The target is a DUF6205 family protein from Micromonospora: MGYDTRVTGAILISPPIPYAVLAGSRFLGWPYRRFVDKDCVLRVVEQVPEGGDGSLVRRVADAIVPAVQGPYSAHRLVDDVQDVLRIYGAERTFTGRLTCLGEEAGDIWRLEIHEGQAVRVEPRLVWPDGTEGLTP

The starting binder is a nanobody, numbered sequentially along its chain: EVQLVESGGGQVETGGSLRLSCQASGSDFSSYDMAWFRQRPGKEREFVATISPDGSYTTYGSSVKGRFTISRDNAKSTVYLQMNSLKPEDTAVYYCYADEGGDDSWGQGTQVTVSS

Here is the predicted structure of the unmutated complex.
Amino acid sequence: MGYDTRVTGAILISPPIPYAVLAGSRFLGWPYRRFVDKDCVLRVVEQVPEGGDGSLVRRVADAIVPAVQGPYSAHRLVDDVQDVLRIYGAERTFTGRLTCLGEEAGDIWRLEIHEGQAVRVEPRLVWPDGTEGLTP
Amino acid sequence: EVQLVESGGGQVETGGSLRLSCQASGSDFSSYDMAWFRQRPGKEREFVATISPDGSYTTYGSSVKGRFTISRDNAKSTVYLQMNSLKPEDTAVYYCYADEGGDDSWGQGTQVTVSS
């Protein structure tokens, strides 16, 4: 049994990445790749051009999302998001965060984007009397 | 389903220029995002450039930005890659790609060799 983390949220990509940039990318999930070996994937959506008749669609990636809905071994999550930023991030803005809940009490953290870097950030717990931490 | 045929590859000296063409056959060329990818010796295939259906949006890989220009002529069902200031590291097989809105098409590739 490995240590599992539940990952939720999305890191939004602006402007979205056209699917043509991503063809064959290891950061594509189902149905674009049958097997995912990354801890995050790019969320691909269909975009209907403004003013069109609905018969023309473009595929774009608009977010970085967890590779799995539900708990999974997410031990490479920060590194994999950093790789997405490195490979696809030029001239793009990334907003939002991923929220991570581990199996053990107090194992709560976020993956945030600070100055183009994927970083793990932990909450600070402060009691009303000013003391910190989970321990009484 | 679209068929894609690249042409214009060849050998050129460092600092030279080449223009690749990709002729599409089949319907609806003007509705597809088109792209160029390349595979350098011993490397994985990598993104080079893409162009939106109406040509209004283009994006380039960081290693080619400023040197390569993608364009398209929808009346001729053709996409182009103008390659200037070529370097030995641009030596690769170049592939044309079409995103057909749920299906993908790849050309067979054209070899570009840049000698020092």
């Amino acid at each position: 049994m490995g240590y599992d983390t539940r990952v939720t949220g999305a890191i939004l990509i602006s402007p979205p990445i056209p699917y043509a940039v991503l063809a064959g990318s290891r950061f594509l999930g189902w149905p674009y790749r049958r097997f995912v070996d990354k801890d995050c994937v790019l969320r691909v959506v269909e975009q209907v051009p403004e003013g069109g008749d609905g018969s023309l669609v473009r595929r774009v990636a608009d977010a970085i999302v967890p590779a799995v809905q539900g708990p999974y071994s997410a031990h490479r999550l920060v590194d994999d998001v950093q790789d997405v930023l490195r490979i696809y991030g030029a001239e793009r803005t990334f907003t939002g965060r991923l929220t991570c809940l581990g199996e053990e009490a107090g194992d709560i953290w976020r993956l945030e984007i600070h100055e183009g870097q994927a970083v793990r950030v932990e909450p600070r717990l402060v009691w009303p009397d000013g003391t910190e931490g989970l321990t009484p | 389903e679209v068929q894609l045929v690249e042409s214009g590859g060849g050998q050129v000296e460092t600092g030279g220029s080449l223009r690749l063409s990709c002729q599409a056959s089949g319907s609806d060329f003007s509705s597809y995002d088109m792209a160029w990818f390349r595979q350098r010796p011993g490397k994985e295939r990598e993104f080079v450039a893409t162009i939106s259906p109406d040509g209004s949006y283009t994006t380039y890989g960081s290693s080619v930005k400023g040197r390569f220009t993608i364009s398209r002529d929808n009346a001729k069902s053709t996409v182009y890659l103008q390659m200037n200031s070529l370097k030995p590291e641009d030596t690769a097989v170049y592939y044309c790609y079409a995103d057909e809105g749920g299906d993908d098409s790849w050309g067979q590739g054209t070899q570009v060799t840049v000698s020092s």

All structures here are computed, and so is every judgment of whether a change strengthens, weakens or preserves binding; nothing was measured.

## Variant 1: S31D+Y57F

S31D+Y57F scores about level with the starting design, which remains the reference. In the binder's CDR1, Asp31 rests against target Leu56 as serine did. In CDR2, Tyr57 lay against target Pro18 and hydrogen-bonded to Arg92, whereas phenylalanine, lacking the hydroxyl, keeps no lasting contact. The backbone of binder Gly102 gains a hydrogen bond to target Arg59, so the tyrosine's contacts may be either dispensable or compensated.

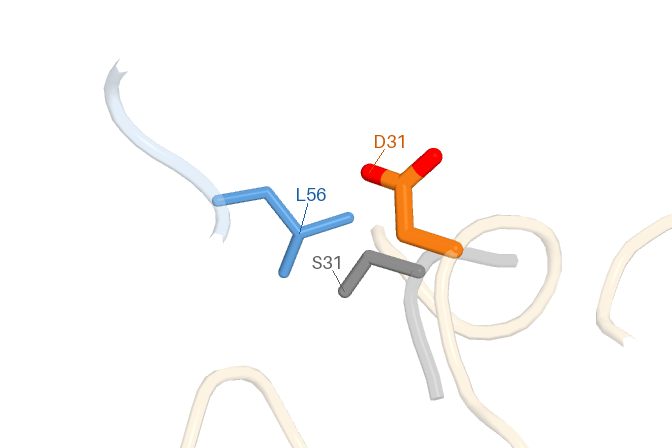
S31D beside target Leu56, with the old side chain in gray, the new one in orange and target residues in blue. These views use one predicted model apiece and draw its polar contacts as dashes; a bond that most other predictions lack is treated as absent in the text.

## Variant 2: Y97S+G101N

Y97S+G101N is predicted to impair binding severely. In the reference's CDR3, Tyr97 covers Ala20 and Ala23 on the target's helical segment, while Gly101 only grazes target Val57 and Arg59. The variant cannot be placed reliably on the target, so its contacts are unknown. Losing the ring is a plausible cause, though the pair does not separate the two substitutions.

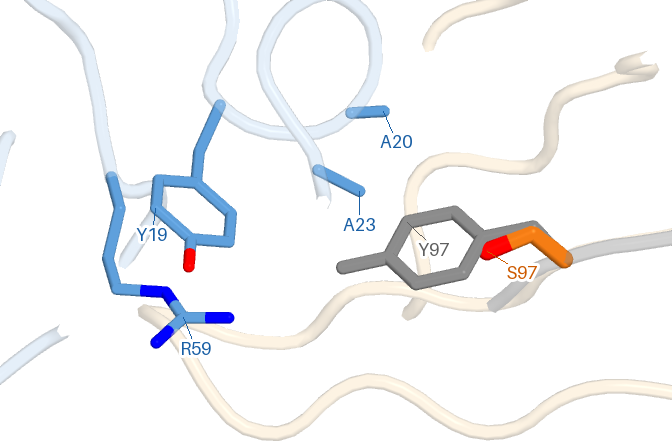
Y97S, overlaid on the reference pose, with target Tyr19, Ala20, Ala23 and Arg59.

## Variant 3: Y57G+D103S

The predicted effect of Y57G+D103S is positive, and this variant becomes the reference. Glycine at binder position 57 gives up the contacts with target Pro18 and Arg92, while Ser103 in CDR3 stays at the fringe of target Arg59, as aspartate did. The contacts do not explain the gain, and neither substitution can be credited alone. Evidently the model can do without Tyr57.

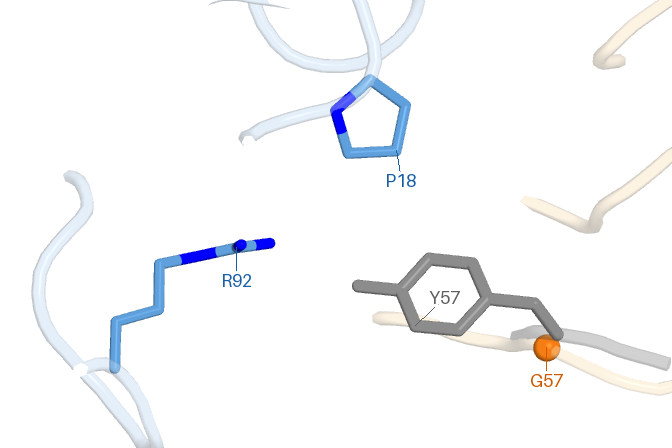
Y57G near target Pro18 and Arg92.

## Variant 4: G102F

G102F leaves predicted binding essentially unchanged and is not carried forward. Binder Gly102 in CDR3 only brushed target Arg59; phenylalanine reaches target Val57 and makes a hydrophobic contact. Meanwhile, binder Asp104 loses its salt bridge to Arg59, so the gain and loss may cancel.

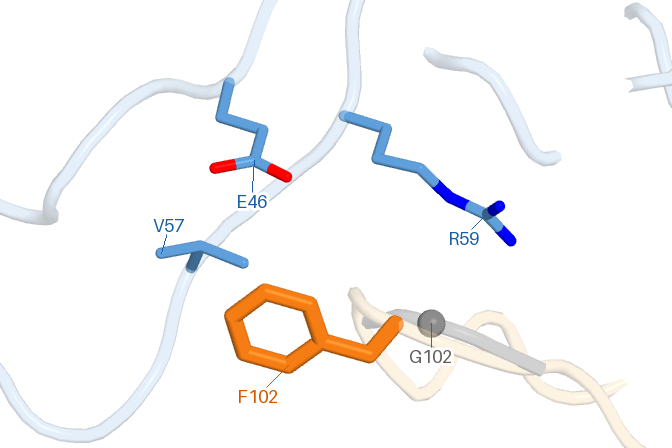
G102F with target Glu46, Val57 and Arg59.

## Variant 5: Y97A

Y97A scores far below the reference, and no dependable pose emerges. This time the change at binder position 97 stands alone. Target Ala20 and Ala23 have only methyl side chains, leaving a shallow surface that a broad ring can cover. Another alanine probably cannot span that space.

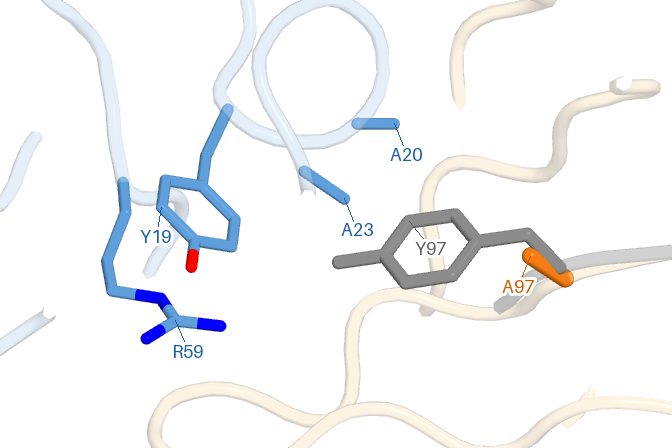
Y97A with target Tyr19, Ala20, Ala23 and Arg59.

## Variant 6: Y97W+D104S

Y97W+D104S is predicted to destabilize the complex greatly. The variant, whose placement is uncertain, enlarges the binder ring that covered target Ala20 and Ala23 and removes the CDR3 carboxylate that paired with target Arg59. That salt bridge disappeared at no net cost in variant 4, which casts suspicion on tryptophan's bulk and shape without isolating them.

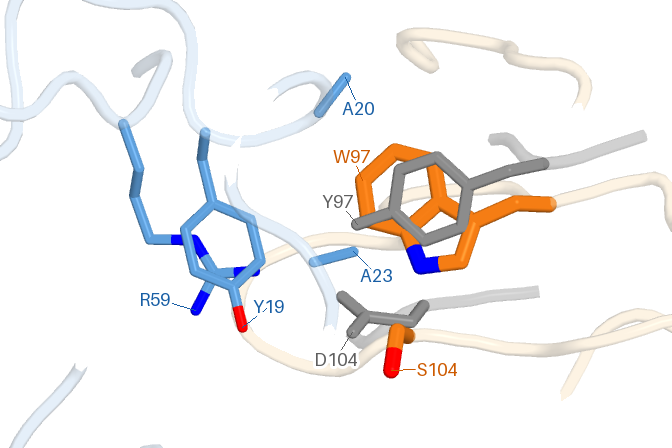
Y97W+D104S with target Tyr19, Ala20, Ala23 and Arg59.

## Variant 7: D33E

For D33E, the predicted effect is strongly negative. In the reference, Asp33 in the binder's CDR1 forms a salt bridge with Arg58 on a target strand. Glutamate keeps the charge and adds just one methylene, yet the model finds no convincing way to dock it. The site therefore seems to require the right reach as well as the right charge.

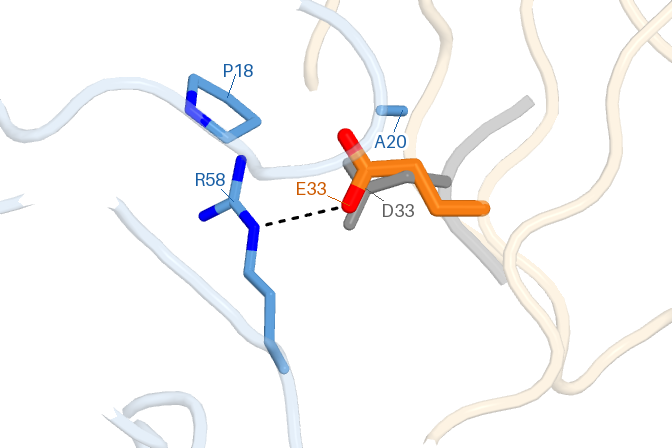
D33E with target Pro18, Ala20 and Arg58.

## Variant 8: G101R

G101R is predicted to neither help nor harm binding appreciably, so the reference stands. Binder Gly101 skimmed target Glu46, Val57 and Arg59, whereas arginine lies against Leu56. Binder Tyr97 and the Gly102 backbone gain hydrogen bonds to target Arg59, but framework Lys65 loses its salt bridge with target Glu91. There is room for a long side chain here, with no net benefit from this one.

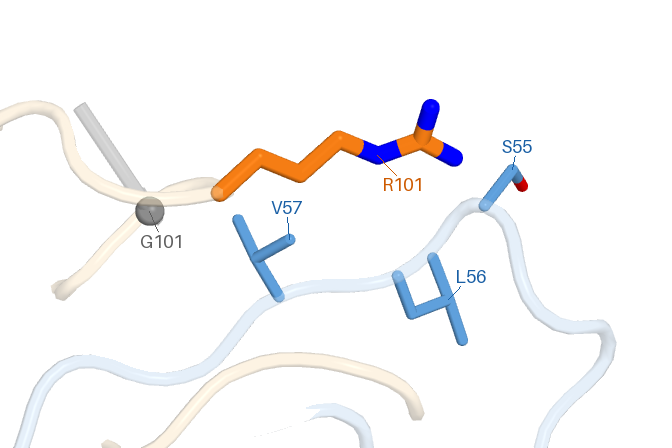
G101R beside target Ser55, Leu56 and Val57.

## Variant 9: Y97V+D99S

Y97V+D99S falls far below the reference in predicted binding, with no trustworthy pose. Valine is hydrophobic but much shorter than the tyrosine that covered target Ala20 and Ala23. Serine removes the charge of Asp99 in the binder's CDR3, which touched target Tyr19 and formed a salt bridge with Arg59. Either loss could be responsible.

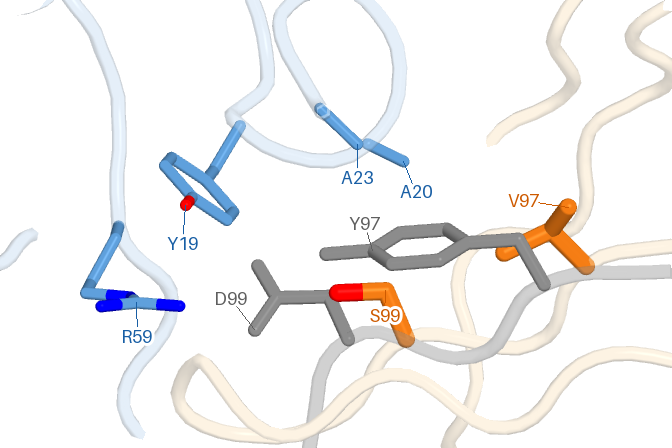
Y97V+D99S with target Tyr19, Ala20, Ala23 and Arg59.

## Variant 10: S31R+G102E

S31R+G102E scores roughly the same as the reference and is set aside. Binder Arg31 keeps serine's contact with target Leu56 and adds a hydrogen bond to Ser55. Binder Glu102 stays as peripheral to target Arg59 as glycine was, a reminder that nearby opposite charges need not pair. Binder Phe37 loses contact with target Ala20, and Asp104 its salt bridge with Arg59, perhaps offsetting the new bond.

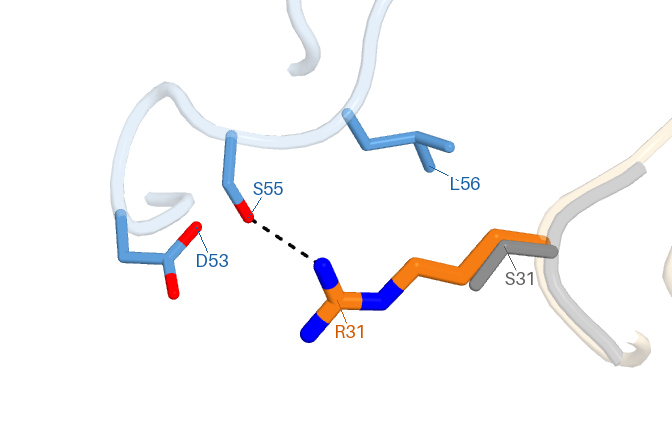
S31R beside target Asp53, Ser55 and Leu56.

## Variant 11: D99Q+G102W

D99Q+G102W is predicted to weaken binding sharply, and its position on the target is unresolved. Glutamine can form hydrogen bonds but cannot replace the salt bridge from binder Asp99 to target Arg59. Tryptophan adds bulk where Gly102 hardly met the target. Because position 102 accepted phenylalanine and glutamate, losing Asp99 is the likelier cause, although the larger ring may also interfere.

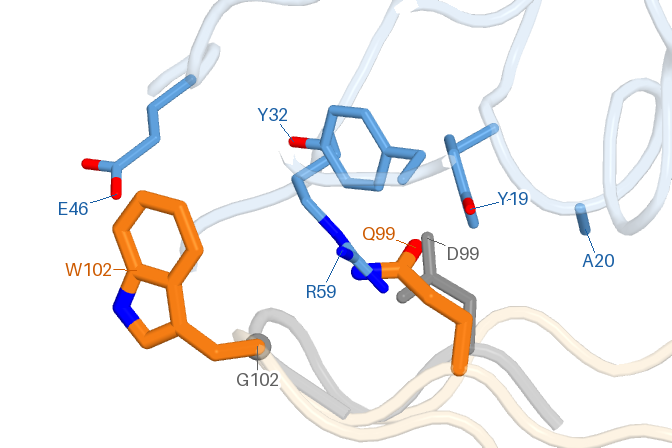
D99Q+G102W with target Tyr19, Ala20, Tyr32, Glu46 and Arg59.

## Variant 12: Y97K

With Y97K, predicted binding drops steeply and no reliable complex is modelled. Lysine is long but offers target Ala20 and Ala23 no flat face, and it would bring a positive charge near target Arg59. Together with Y97A, this suggests that binder position 97 depends on tyrosine's shape and chemistry, which length alone cannot supply.

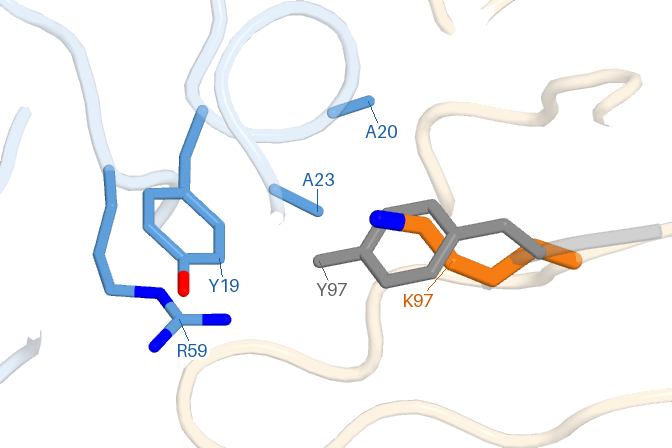
Y97K with target Tyr19, Ala20, Ala23 and Arg59.

## Variant 13: T59L

T59L is predicted to improve binding and becomes the new reference. Thr59 in the binder's CDR2 made only glancing contact with target Arg92. Leucine settles against target Pro18, the residue that Tyr57 once covered, and burying proline's nonpolar ring probably explains the gain. Elsewhere, the backbone of binder Ser103 gains a hydrogen bond to target Arg59, while Asp104 loses its salt bridge to that residue.

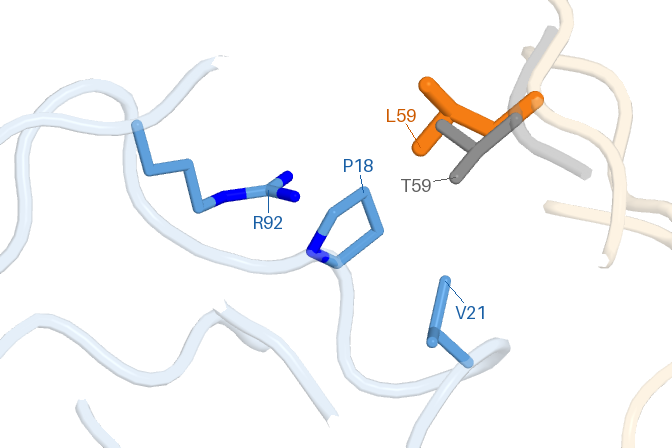
T59L with target Pro18, Val21 and Arg92.

## Variant 14: D33W+T50N

D33W+T50N is predicted to destabilize the complex severely, leaving its geometry undetermined. Binder Asp33 both nestled against target Arg58 and paired with its charge; tryptophan is neutral and far larger. Thr50 in the binder's CDR2 lightly touched target Ala20 and Val21, and asparagine is more polar. Given the sensitivity seen with D33E, position 33 could account for the loss, but T50N is not tested alone.

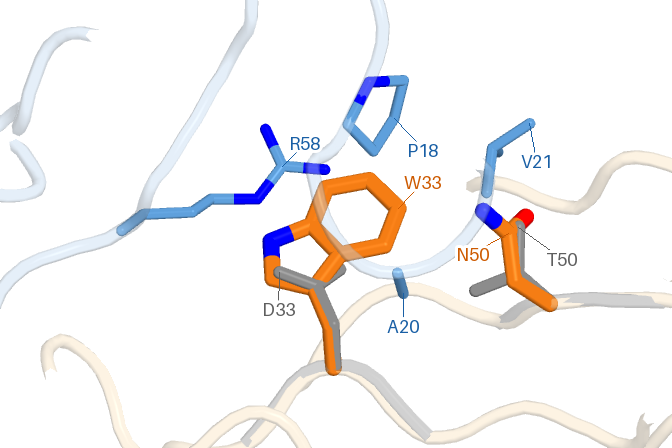
D33W+T50N, overlaid on the reference pose, with target Pro18, Ala20, Val21 and Arg58.

## Variant 15: G101S+S103Q

G101S+S103Q scores above the reference and replaces it. Binder Gly101 and Ser103 each made a backbone hydrogen bond to target Arg59. Now Ser101 lies against target Leu56 and hydrogen-bonds to the Val57 backbone, while Gln103 only skirts Arg59 and binder Ser31 draws back from Leu56.

Target Arg59 gains hydrogen bonds from binder Tyr97 and the Gly102 backbone, and its own backbone bonds to binder Asp99. A small polar residue at 101 may help seat CDR3 along the target strand, though the gain belongs to the pair.

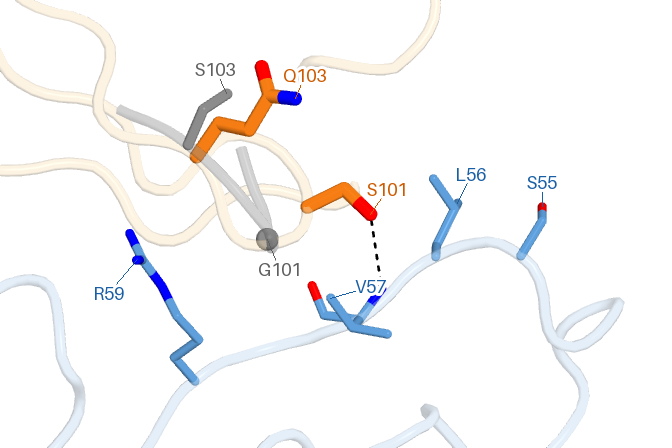
G101S+S103Q with target Ser55, Leu56, Val57 and Arg59.

## Variant 16: S31K+S101I

S31K+S101I is predicted to impair binding, and the reference is kept. Binder Lys31 reaches target Leu56 more fully than serine did. Ile101 spreads over target Val57, Arg58 and Arg59 but has no hydroxyl to bond with the Val57 backbone. Binder Tyr97 and Asp99 lose their hydrogen bonds to Arg59, and Asp33 its close packing with Arg58.

Position 31 tolerated aspartate and arginine in earlier pairs, so isoleucine is the stronger suspect. Since arginine fitted at 101 earlier, the trouble may be branching and lost hydrogen bonds more than size.

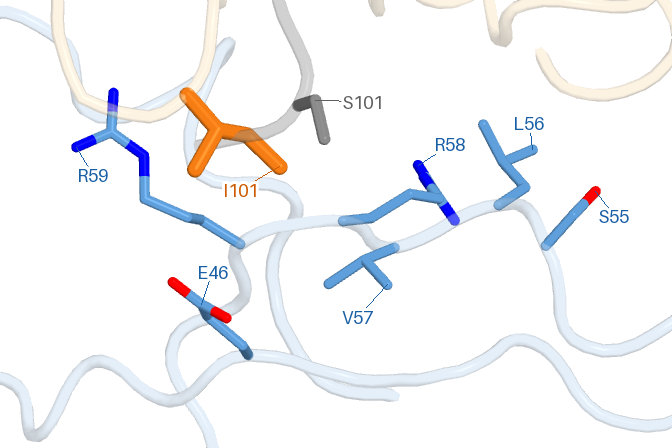
S101I with target Glu46, Ser55, Leu56, Val57, Arg58 and Arg59.

## Variant 17: D33L

The predicted effect of D33L is a large loss, again without a credible pose. Leucine branches much as aspartate does but cannot form the salt bridge with target Arg58. Glutamate kept the charge and leucine roughly keeps the shape, so binder position 33 appears to need both.

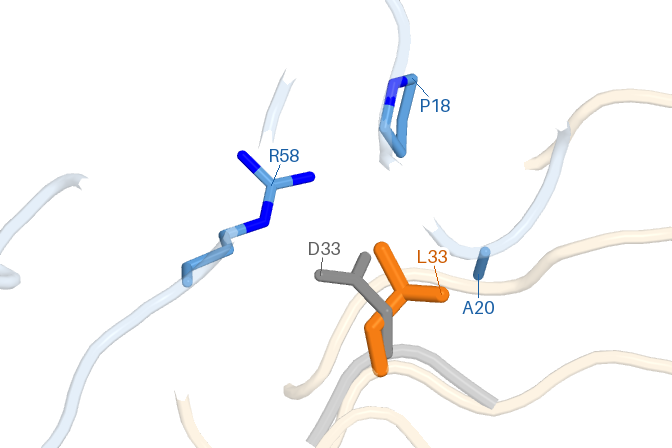
D33L, overlaid on the reference pose, with target Pro18, Ala20 and Arg58.

## The design and its target

The best design is variant 15, which carries Y57G, T59L, G101S and D103Q relative to the start. It is predicted to bind far better than the starting nanobody, and its interface is modelled with confidence.

Its sequence is: EVQLVESGGGQVETGGSLRLSCQASGSDFSSYDMAWFRQRPGKEREFVATISPDGSGTLYGSSVKGRFTISRDNAKSTVYLQMNSLKPEDTAVYYCYADESGQDSWGQGTQVTVSS

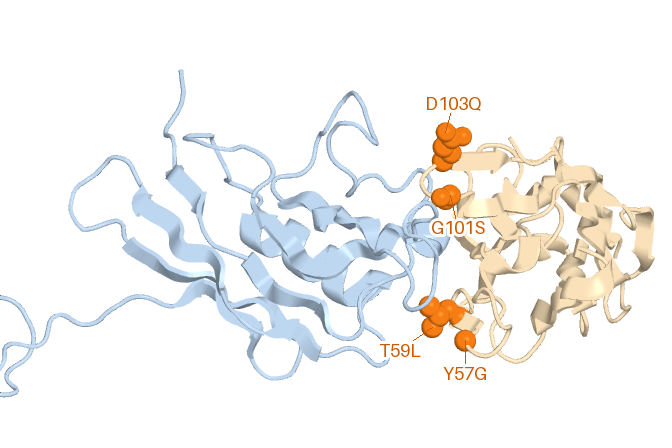
The final complex, with the target in pale blue, the binder in pale orange and side chains that differ from the start as orange spheres.

The predictions favor a binder that covers the target's nonpolar stretch from Pro18 to Ala23. Binder Tyr97 lies over Ala20 and Ala23, and leucine at 59 adds contact with Pro18. Binder Ala35, Phe37, Phe47, Thr50 and Trp106 complete this surface, though none is varied alone.

They also favor short acidic side chains opposite the target's strand arginines: Asp33 for Arg58 and, on less direct evidence, Asp99 for Arg59. Serine at binder position 101, introduced with Gln103, suits the neighboring Val57 backbone. The salt bridges from binder Asp104 to target Arg59 and from binder Lys65 to target Glu91 are present in the final model but appear more expendable, and that from binder Glu44 to target Arg26 is untested.

Binder positions 31, 57 and 102 allow some variety. The changes to avoid, by these predictions, are replacing Tyr97, altering the length or charge of Asp33, and probably neutralizing Asp99 or trading the hydrogen bond of Ser101 for branched hydrophobic bulk.